# A minibinder against a gammaproteobacterial HEAT repeat protein

A tryptophan on a target helix, with arginines close by, marked one end of the binding site on this HEAT repeat domain-containing protein from a Gammaproteobacteria bacterium. The site continued past a leucine and more arginines to a phenylalanine and a tyrosine-bearing loop. The binder was a 71-residue helical miniprotein.

Target sequence: MRYLSITIFLTVTSLWAVPAFPADGDVIDLLQGYEWQLPEEKLRLIGPDVYKPLLAIADDEQQVNFIRARAALALTIFPNDEVLEYFEREITLGKDSLRRRQLVQDFCTAFLQRNPAKVESMLIPLLKEPDARLRSNAARCLQEVDSDESKKALTSYGATISETWEARAAGFKPELKM

Starting binder: MDEDKERLKRLFERYLKENPEVDDEEEALDILEEFILRNLESGGTEEDNERFFKENKPFFLSIFKEIRKKQ

This is the structural model for those sequences.
């Protein structure tokens, strides 16, 4: 080594090879496949920031629907504040009943244990939705929230149910009709 | 039967065989909706999913009834 001028830079300043960040296309490849199952281990190996391209995919209205749905499921691995805001927005403002029903289930999976108060505040209003499957999905999750407010809401909702299948799907026990 | 319908049929049959407690048609249809949402590859829109569901609902209900008839 013979560099005697201001160019005495650490040889460790050789070109910083920034690791290639996963592009949206690389993450999309993990969301494809015949009889697809959530590749949780592979997603975690990429790193915790993989939720960012997953959010971009889930929010992309130009993306095919099954890929968006798979991305939303994958977001449940990373239950951070940005992912919480995604679920809140799409459950509240979404127009597609199939998607909303599934997002409620995914939301419950991701956030029930971490933020039961938020789950409660989001799902209690859904007990009055015109969509019976959306009501029962929300109620099934609320059965696991141990609070007086959830119990009151579930009691009030249960009194309105006319169909046996809805009561079962909502998590009411068959012998507890009175 | 096209590739998507065949895939969904296999997923639906396997789930029902592995989950005998699913004994109600509306519950079976909820499961079908989940599988359509995540596995219908030929559709690019939410309208495609609804069309597939409406067009194929009788077919999948007949599968449900046949599997549950065998107990």
């Amino acid at each position: 080594m013979r560099y005697l001028s201001i160019t005495i830079f650490l040889t460790v300043t050789s070109l910083w090879a920034v690791p290639a960040f996963p592009a949206d296309g690389d993450v999309i490849d993990l969301l494809q496949g015949y009889e697809w199952q959530l590749p949780e281990e592979k997603l975690r190996l990429i790193g915790p920031d993989v939720y960012k391209p997953l959010l971009a995919i889930a929010d992309d209205e130009q993306q095919v629907n099954f890929i968006r749905a798979r991305a939303a499921l994958a977001l449940t691995i990373f239950p951070n504040d940005e992912v919480l805001e995604y679920f809140e927005r799409e459950i509240t403002l979404g127009k597609d009943s199939l998607r909303r029903r599934q997002l409620v289930q995914d939301f419950c999976t991701a956030f029930l244990q971490r933020n039961p108060a938020k789950v409660e505040s989001m799902l209690i209003p859904l007990l009055k939705e015109p969509d019976a499957r959306l009501r029962s999905n929300a109620a099934r999750c609320l059965q696991e929230v141990d609070s007086d407010e959830s119990k009151k809401a579930l009691t009030s909702y249960g009194a309105t149910i006319s169909e046996t299948w809805e009561a079962r799907a909502a998590g009411f026990k068959p012998e507890l009709k009175m | 039967m096209d590739e998507d319908k065949e895939r969904l049929k296999r997923l639906f049959e396997r789930y029902l065989k592995e989950n005998p407690e699913v004994d109600d048609e509306e519950e079976a249809l909820d499961i079908l909706e989940e599988f359509i949402l995540r596995n219908l590859e030929s559709g690019g829109t939410e309208e495609d999913n609804e069309r597939f569901f409406k067009e194929n609902k009788p077919f999948f209900l007949s599968i449900f009834k046949e599997i549950r008839k065998k107990q």

All structures and effects on binding described here were computed, and none was measured. Each variant carried one replacement and was compared with the baseline, meaning the best design up to that point.

## Binder helix 2 and its flanking loops

The first variant was p.Leu40Thr, in the loop after helix 2, where the leucine only grazed target Phe66. Predicted binding was reduced. The variant could not be placed on the target with confidence, and so light a contact hardly explained the loss. The leucine may have helped to shape the binder's own loop.

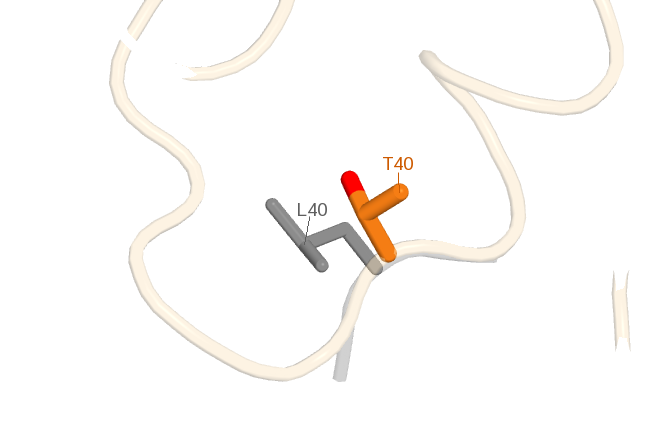
The p.Leu40Thr site, with no target residue near enough to draw; close-ups show the old side chain in gray, the new one in orange and target residues in blue. These views use one predicted model apiece and draw its polar contacts as dashes; the text goes by what most predictions agree on, which may be fewer bonds.

In helix 2, p.Leu37Lys replaced a side chain that rested against target Ala69 and Gln102. This was predicted to impair binding severely, and no reliable complex emerged. A positive charge was probably unwelcome so close to target Arg99 and Arg100.

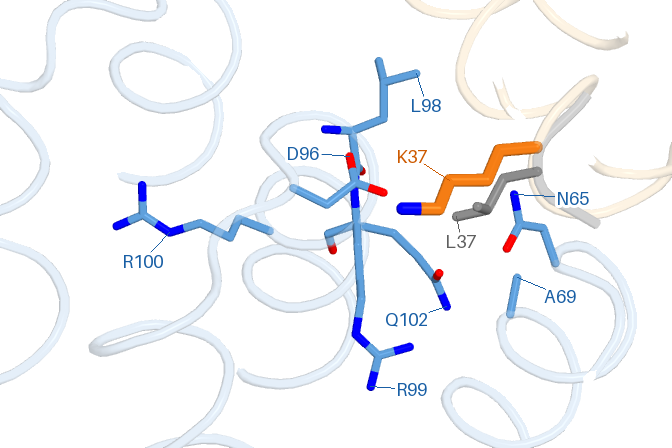
The p.Leu37Lys site with target Ala69, Leu98, Arg99, Arg100 and Gln102.

One turn earlier, p.Glu34Phe exchanged a glutamate lying against target Gln102 for an aromatic ring. The variant ranked lower, and its position on the target was uncertain. A bulky, nonpolar ring may have been a poor match for the polar surroundings of target Arg101, Gln102 and Gln105.

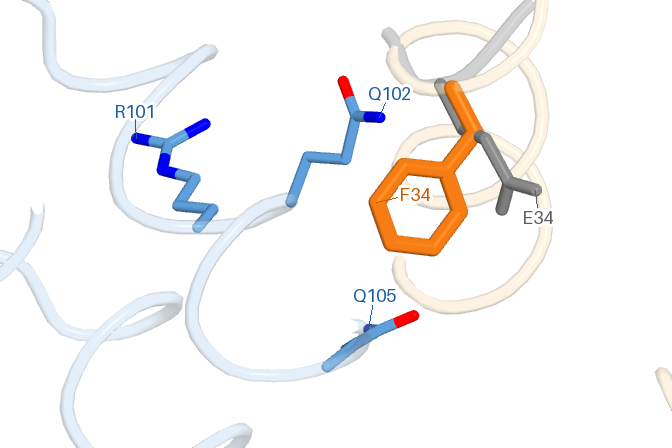
The p.Glu34Phe site with target Arg101, Gln102 and Gln105.

Binder Glu33 packed against target Leu98 and formed a salt bridge with Arg101. Its replacement p.Glu33Trp was predicted to be deleterious. The model offered no dependable arrangement to inspect, but tryptophan could not have supplied the negative charge that suited this arginine.

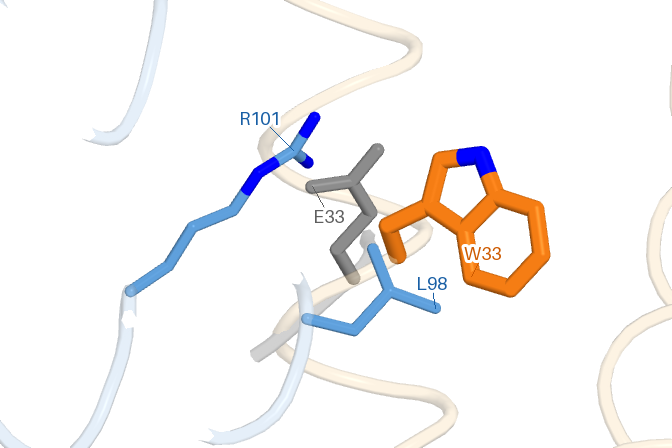
The p.Glu33Trp site with target Leu98 and Arg101.

The replacement p.Asp24Leu lay in the loop before helix 2, where the aspartate leaned on target Trp165. The predicted effect was strongly negative, and the binding mode became unclear. Although leucine might seem a natural partner for tryptophan, aspartate may have mattered more for the loop's shape or for its charge near target Arg168.

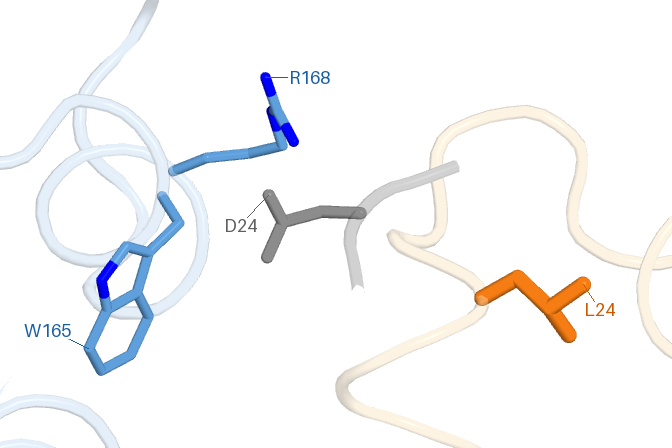
The p.Asp24Leu variant laid onto the baseline's pose, with target Trp165 and Arg168.

With p.Glu34Gln, the glutamate beside target Gln102 became an amide of similar size. Predicted binding was essentially unchanged, and the baseline stayed. The glutamine kept the packing on Gln102 and made a hydrogen bond to target Gln105. Set beside the phenylalanine result, this suggested that polarity or shape mattered more here than charge.

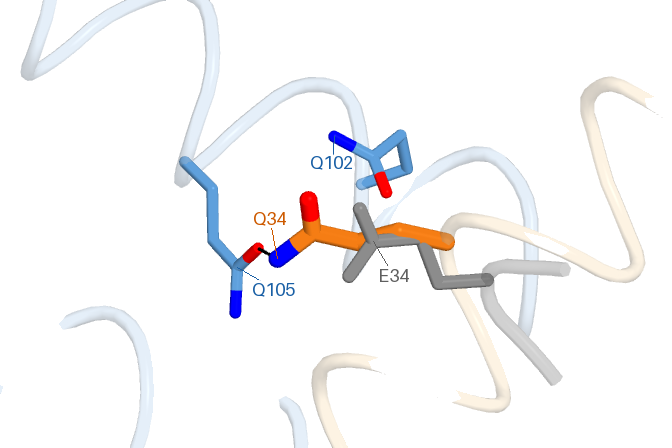
The p.Glu34Gln site with target Gln102 and Gln105.

Next, p.Glu33Pro put proline in place of the glutamate that met target Leu98 and Arg101. This was predicted to impair binding, and the complex was not confidently modelled. Proline removed the charge and, having no backbone NH to donate a hydrogen bond, may also have disturbed helix 2.

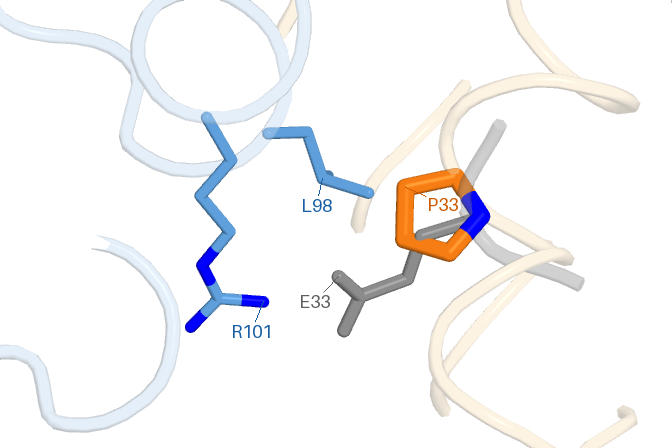
The p.Glu33Pro variant laid onto the baseline's pose, with target Leu98 and Arg101.

In the loop after helix 2, p.Glu41Thr shortened a residue that packed on target Phe66. Predicted binding was greatly improved, and this variant became the baseline. Threonine still lay against the ring, which plausibly suited a compact, uncharged side chain with a methyl group better than a carboxylate.

Contacts also shifted elsewhere. Binder Glu3 gained a hydrogen bond to target Tyr34, Arg7 gained one to its backbone, and Glu21 came to rest on target Arg168. Binder Arg10 lost its hydrogen bond to Tyr34, while Leu11 lost its packing and Arg14 its salt bridge with target Glu35. The predicted gain may therefore have involved a wider resettling of the binder.

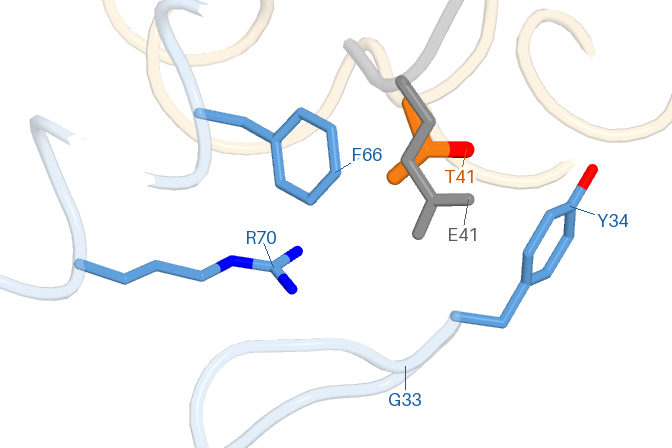
The p.Glu41Thr site with target Gly33, Tyr34, Phe66 and Arg70.

On this baseline, binder Arg38 packed against target Gln102, and its backbone accepted a hydrogen bond from target Arg70. The replacement p.Arg38Val was predicted to be beneficial and was carried forward alongside Thr41. The backbone bond survived, while the Gln102 contact disappeared, as did packing between binder Leu37 and target Arg99. Lost contacts did not account for a gain, but removing a positive charge from an arginine-rich surface might have.

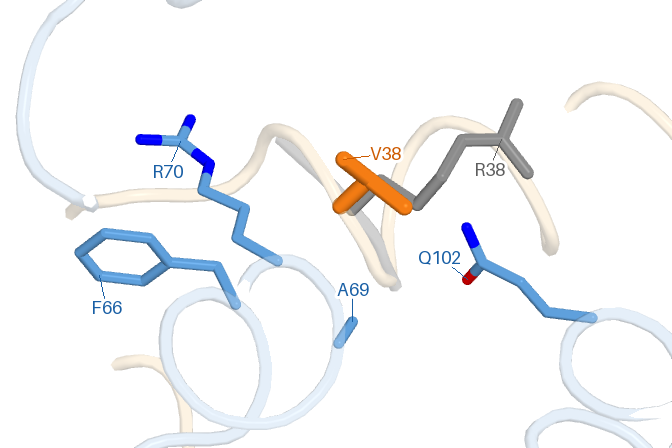
The p.Arg38Val site with target Phe66, Ala69, Arg70 and Gln102.

Binder Leu37 now sat against target Asn65, Ala69 and Leu98, and p.Leu37Gln made it polar. The predicted effect was neutral, so leucine was retained. Glutamine kept only the Leu98 contact. Close hydrophobic packing here was apparently dispensable, which pointed to charge as the trouble with lysine, although lysine had been tried on an earlier baseline.

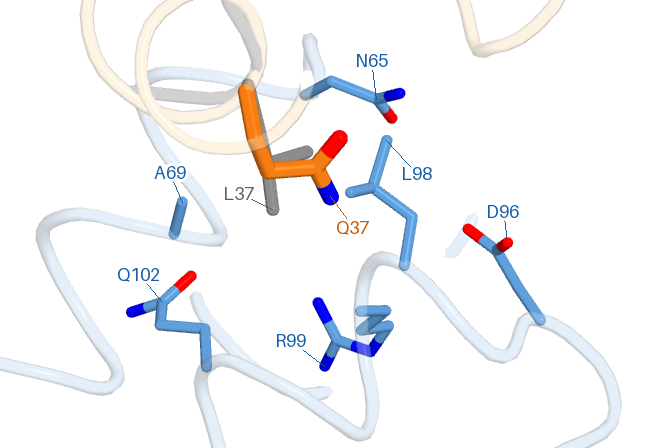
The p.Leu37Gln site with target Asn65, Ala69, Leu98 and Arg99.

The replacement p.Glu33Arg reversed the charge of a residue that, in this baseline, packed on target Leu98 without bridging to Arg101. The variant ranked far lower. Arginine still reached Leu98, but binder Asp30 lost its backbone hydrogen bond and packing with target Arg101, and Glu34 lost its packing there too. Repulsion from Arg101 was a likely cause, consistent with tryptophan and proline also faring worse than the acid.

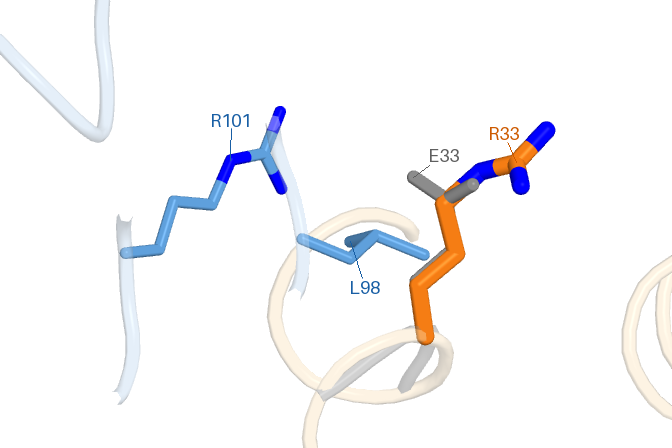
The p.Glu33Arg site with target Leu98 and Arg101.

With p.Thr41Gly, the side chain resting on target Phe66 was removed altogether. Predicted binding was sharply reduced, and Thr41 stayed. Glycine scarcely reached the ring and may also have loosened the loop. Threonine's advantage thus seemed to require real packing, beyond simply being rid of the glutamate.

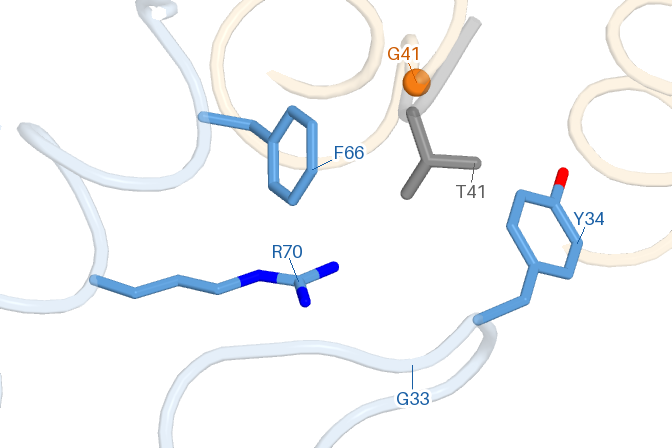
The p.Thr41Gly site with target Gly33, Tyr34, Phe66 and Arg70.

The variant p.Leu37Tyr enlarged the side chain facing target Asn65, Ala69 and Leu98. It ranked about level with the baseline and was not adopted. Tyrosine kept those contacts and reached target Arg99, but the backbone hydrogen bonds from binder Asp30 to target Arg101 and from binder Val38 to target Arg70 were lost. The added packing and the lost bonds may have cancelled out.

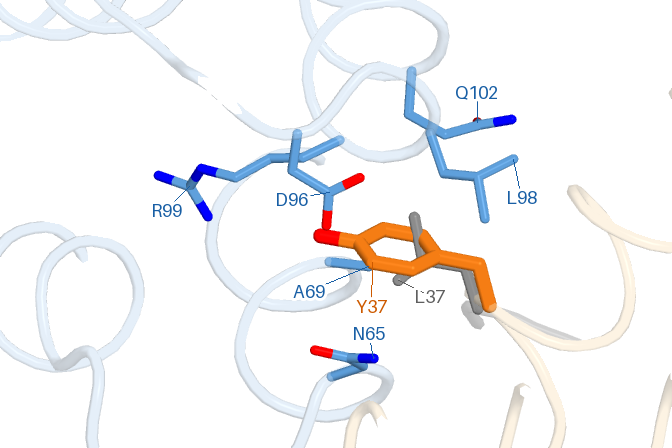
The p.Leu37Tyr site with target Asn65, Ala69, Leu98 and Arg99.

## Binder helix 1 at the target's Tyr34 loop

Near the binder's N-terminus, p.Glu3Asp shortened an acid that only brushed target Tyr34. This was predicted to be neutral, leaving Glu3 in place. Aspartate packed on the tyrosine, but that contact evidently counted for little at the edge of the interface.

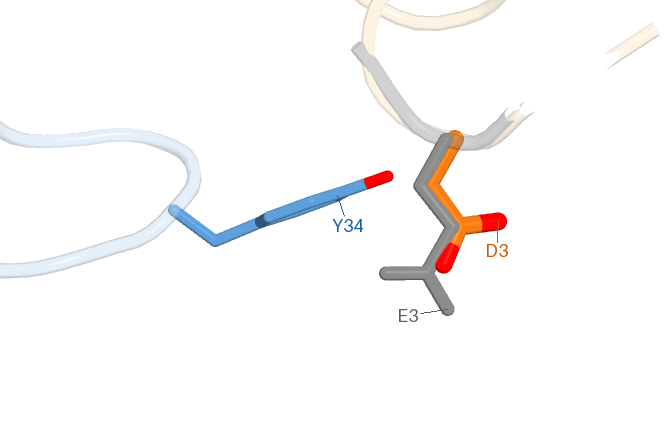
The p.Glu3Asp site with target Tyr34.

## The binder loop beside target Arg168

Binder Val22 made only glancing contact with target Arg168, and p.Val22Arg gave it a long, charged side chain. The predicted effect was negative. The new arginine packed on target Ala169 but came close to the like charges of target Arg133 and Arg140.

Binder Glu27 switched its salt bridge from target Arg168 to Arg133, Asp23 paired with Arg168, and Ile31 packed on Arg133. Binder Asp30 lost its backbone hydrogen bond to target Arg101. Charge repulsion probably outweighed the added contacts.

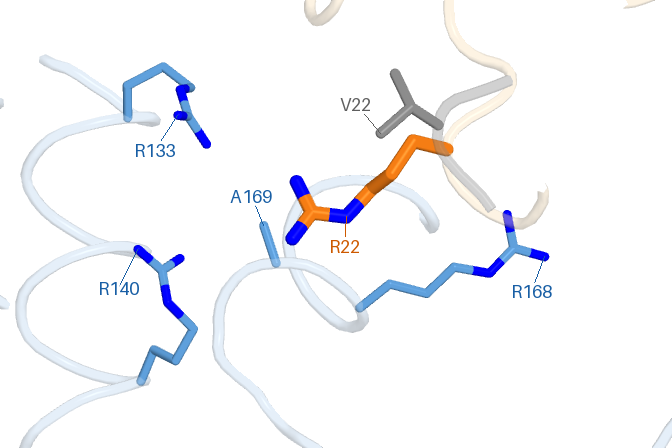
The p.Val22Arg site with target Arg133, Arg140, Arg168 and Ala169.

## Helix 1 facing target Tyr34 and Glu35

The replacement p.Arg7His altered a residue that packed on target Tyr34 and hydrogen-bonded to its backbone. It was predicted to improve binding and joined Val38 and Thr41 in the baseline. Histidine packed on both Tyr34 and Glu35 and bonded to the backbone of Glu35 instead.

Binder Asp4 also gained a hydrogen bond to target Tyr34, Arg14 regained its salt bridge with target Glu35, and Asn39 bonded to target Arg70. The compact ring may have let helix 1 settle more snugly against the target loop.

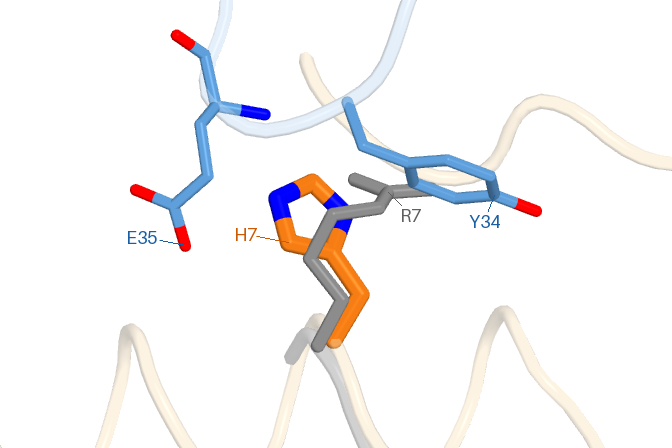
The p.Arg7His site with target Tyr34 and Glu35.

Binder Glu3 by now packed on target Tyr34, and p.Glu3Phe placed an aromatic ring there. Predicted binding was reduced. Phenylalanine did pack on the tyrosine, but binder Asp4 traded its hydrogen bond to Tyr34 for simple packing, His7 lost contact with that residue, and Arg14 lost its salt bridge with target Glu35. Unlike the small aspartate tried earlier, the ring seemed to displace its neighbours.

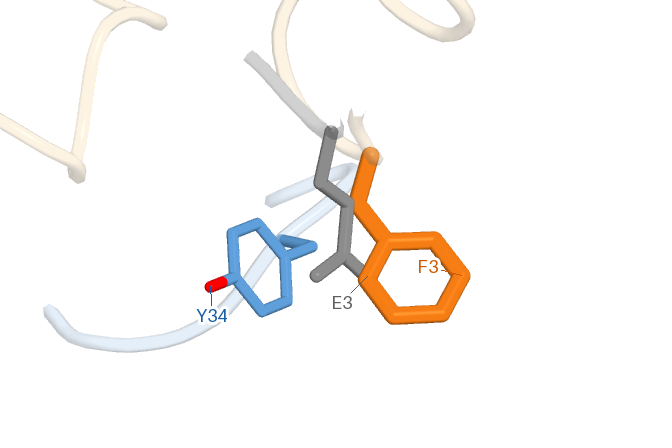
The p.Glu3Phe site with target Tyr34.

## The resulting complex

The best design overall combined p.Arg7His, p.Arg38Val and p.Glu41Thr. It ranked far higher than the starting binder, and its interface was predicted with confidence.

Final binder: MDEDKEHLKRLFERYLKENPEVDDEEEALDILEEFILVNLTSGGTEEDNERFFKENKPFFLSIFKEIRKKQ

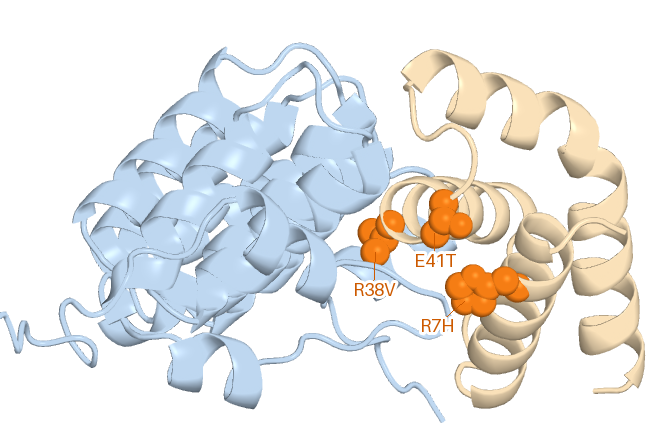
The whole final complex, with the target in pale blue, the binder in pale orange and side chains that differ from the start as orange spheres.

## What the predictions favored at this site

At target Phe66, the predictions favored a compact, uncharged side chain that still reached the ring. Binder Thr41 gave the largest predicted gain and, in the final model, also hydrogen-bonded to target Tyr34. Neighbouring Leu40 was better kept than changed to threonine. At the target's Tyr34–Glu35 loop, the preferred arrangement was binder His7, supported by a hydrogen bond from Asp4 and salt bridges from Arg10 and Arg14, with an acid rather than phenylalanine at position 3.

The arginine-rich surface favored acidic or neutral partners. In the final model, binder Glu27 paired with target Arg168, Asp30 with Arg101, and Glu34 with Arg101 and Arg133, although positions 27 and 30 were never varied. Glutamate was preferred at binder position 33, beside target Leu98, and aspartate over leucine at position 24, against Trp165. Position 34 accepted glutamine on the starting design, and position 37 later tolerated glutamine or tyrosine. Valine was favored over arginine at position 38, where the backbone made the bond to target Arg70.

The clearest thing to avoid was positive charge facing the target's arginines: introducing it at binder position 22, 33 or 37 lowered predicted binding, and removing it at position 38 raised it. The predictions also disfavored the aromatic rings tried at positions 3, 33 and 34, proline at position 33 and glycine at position 41.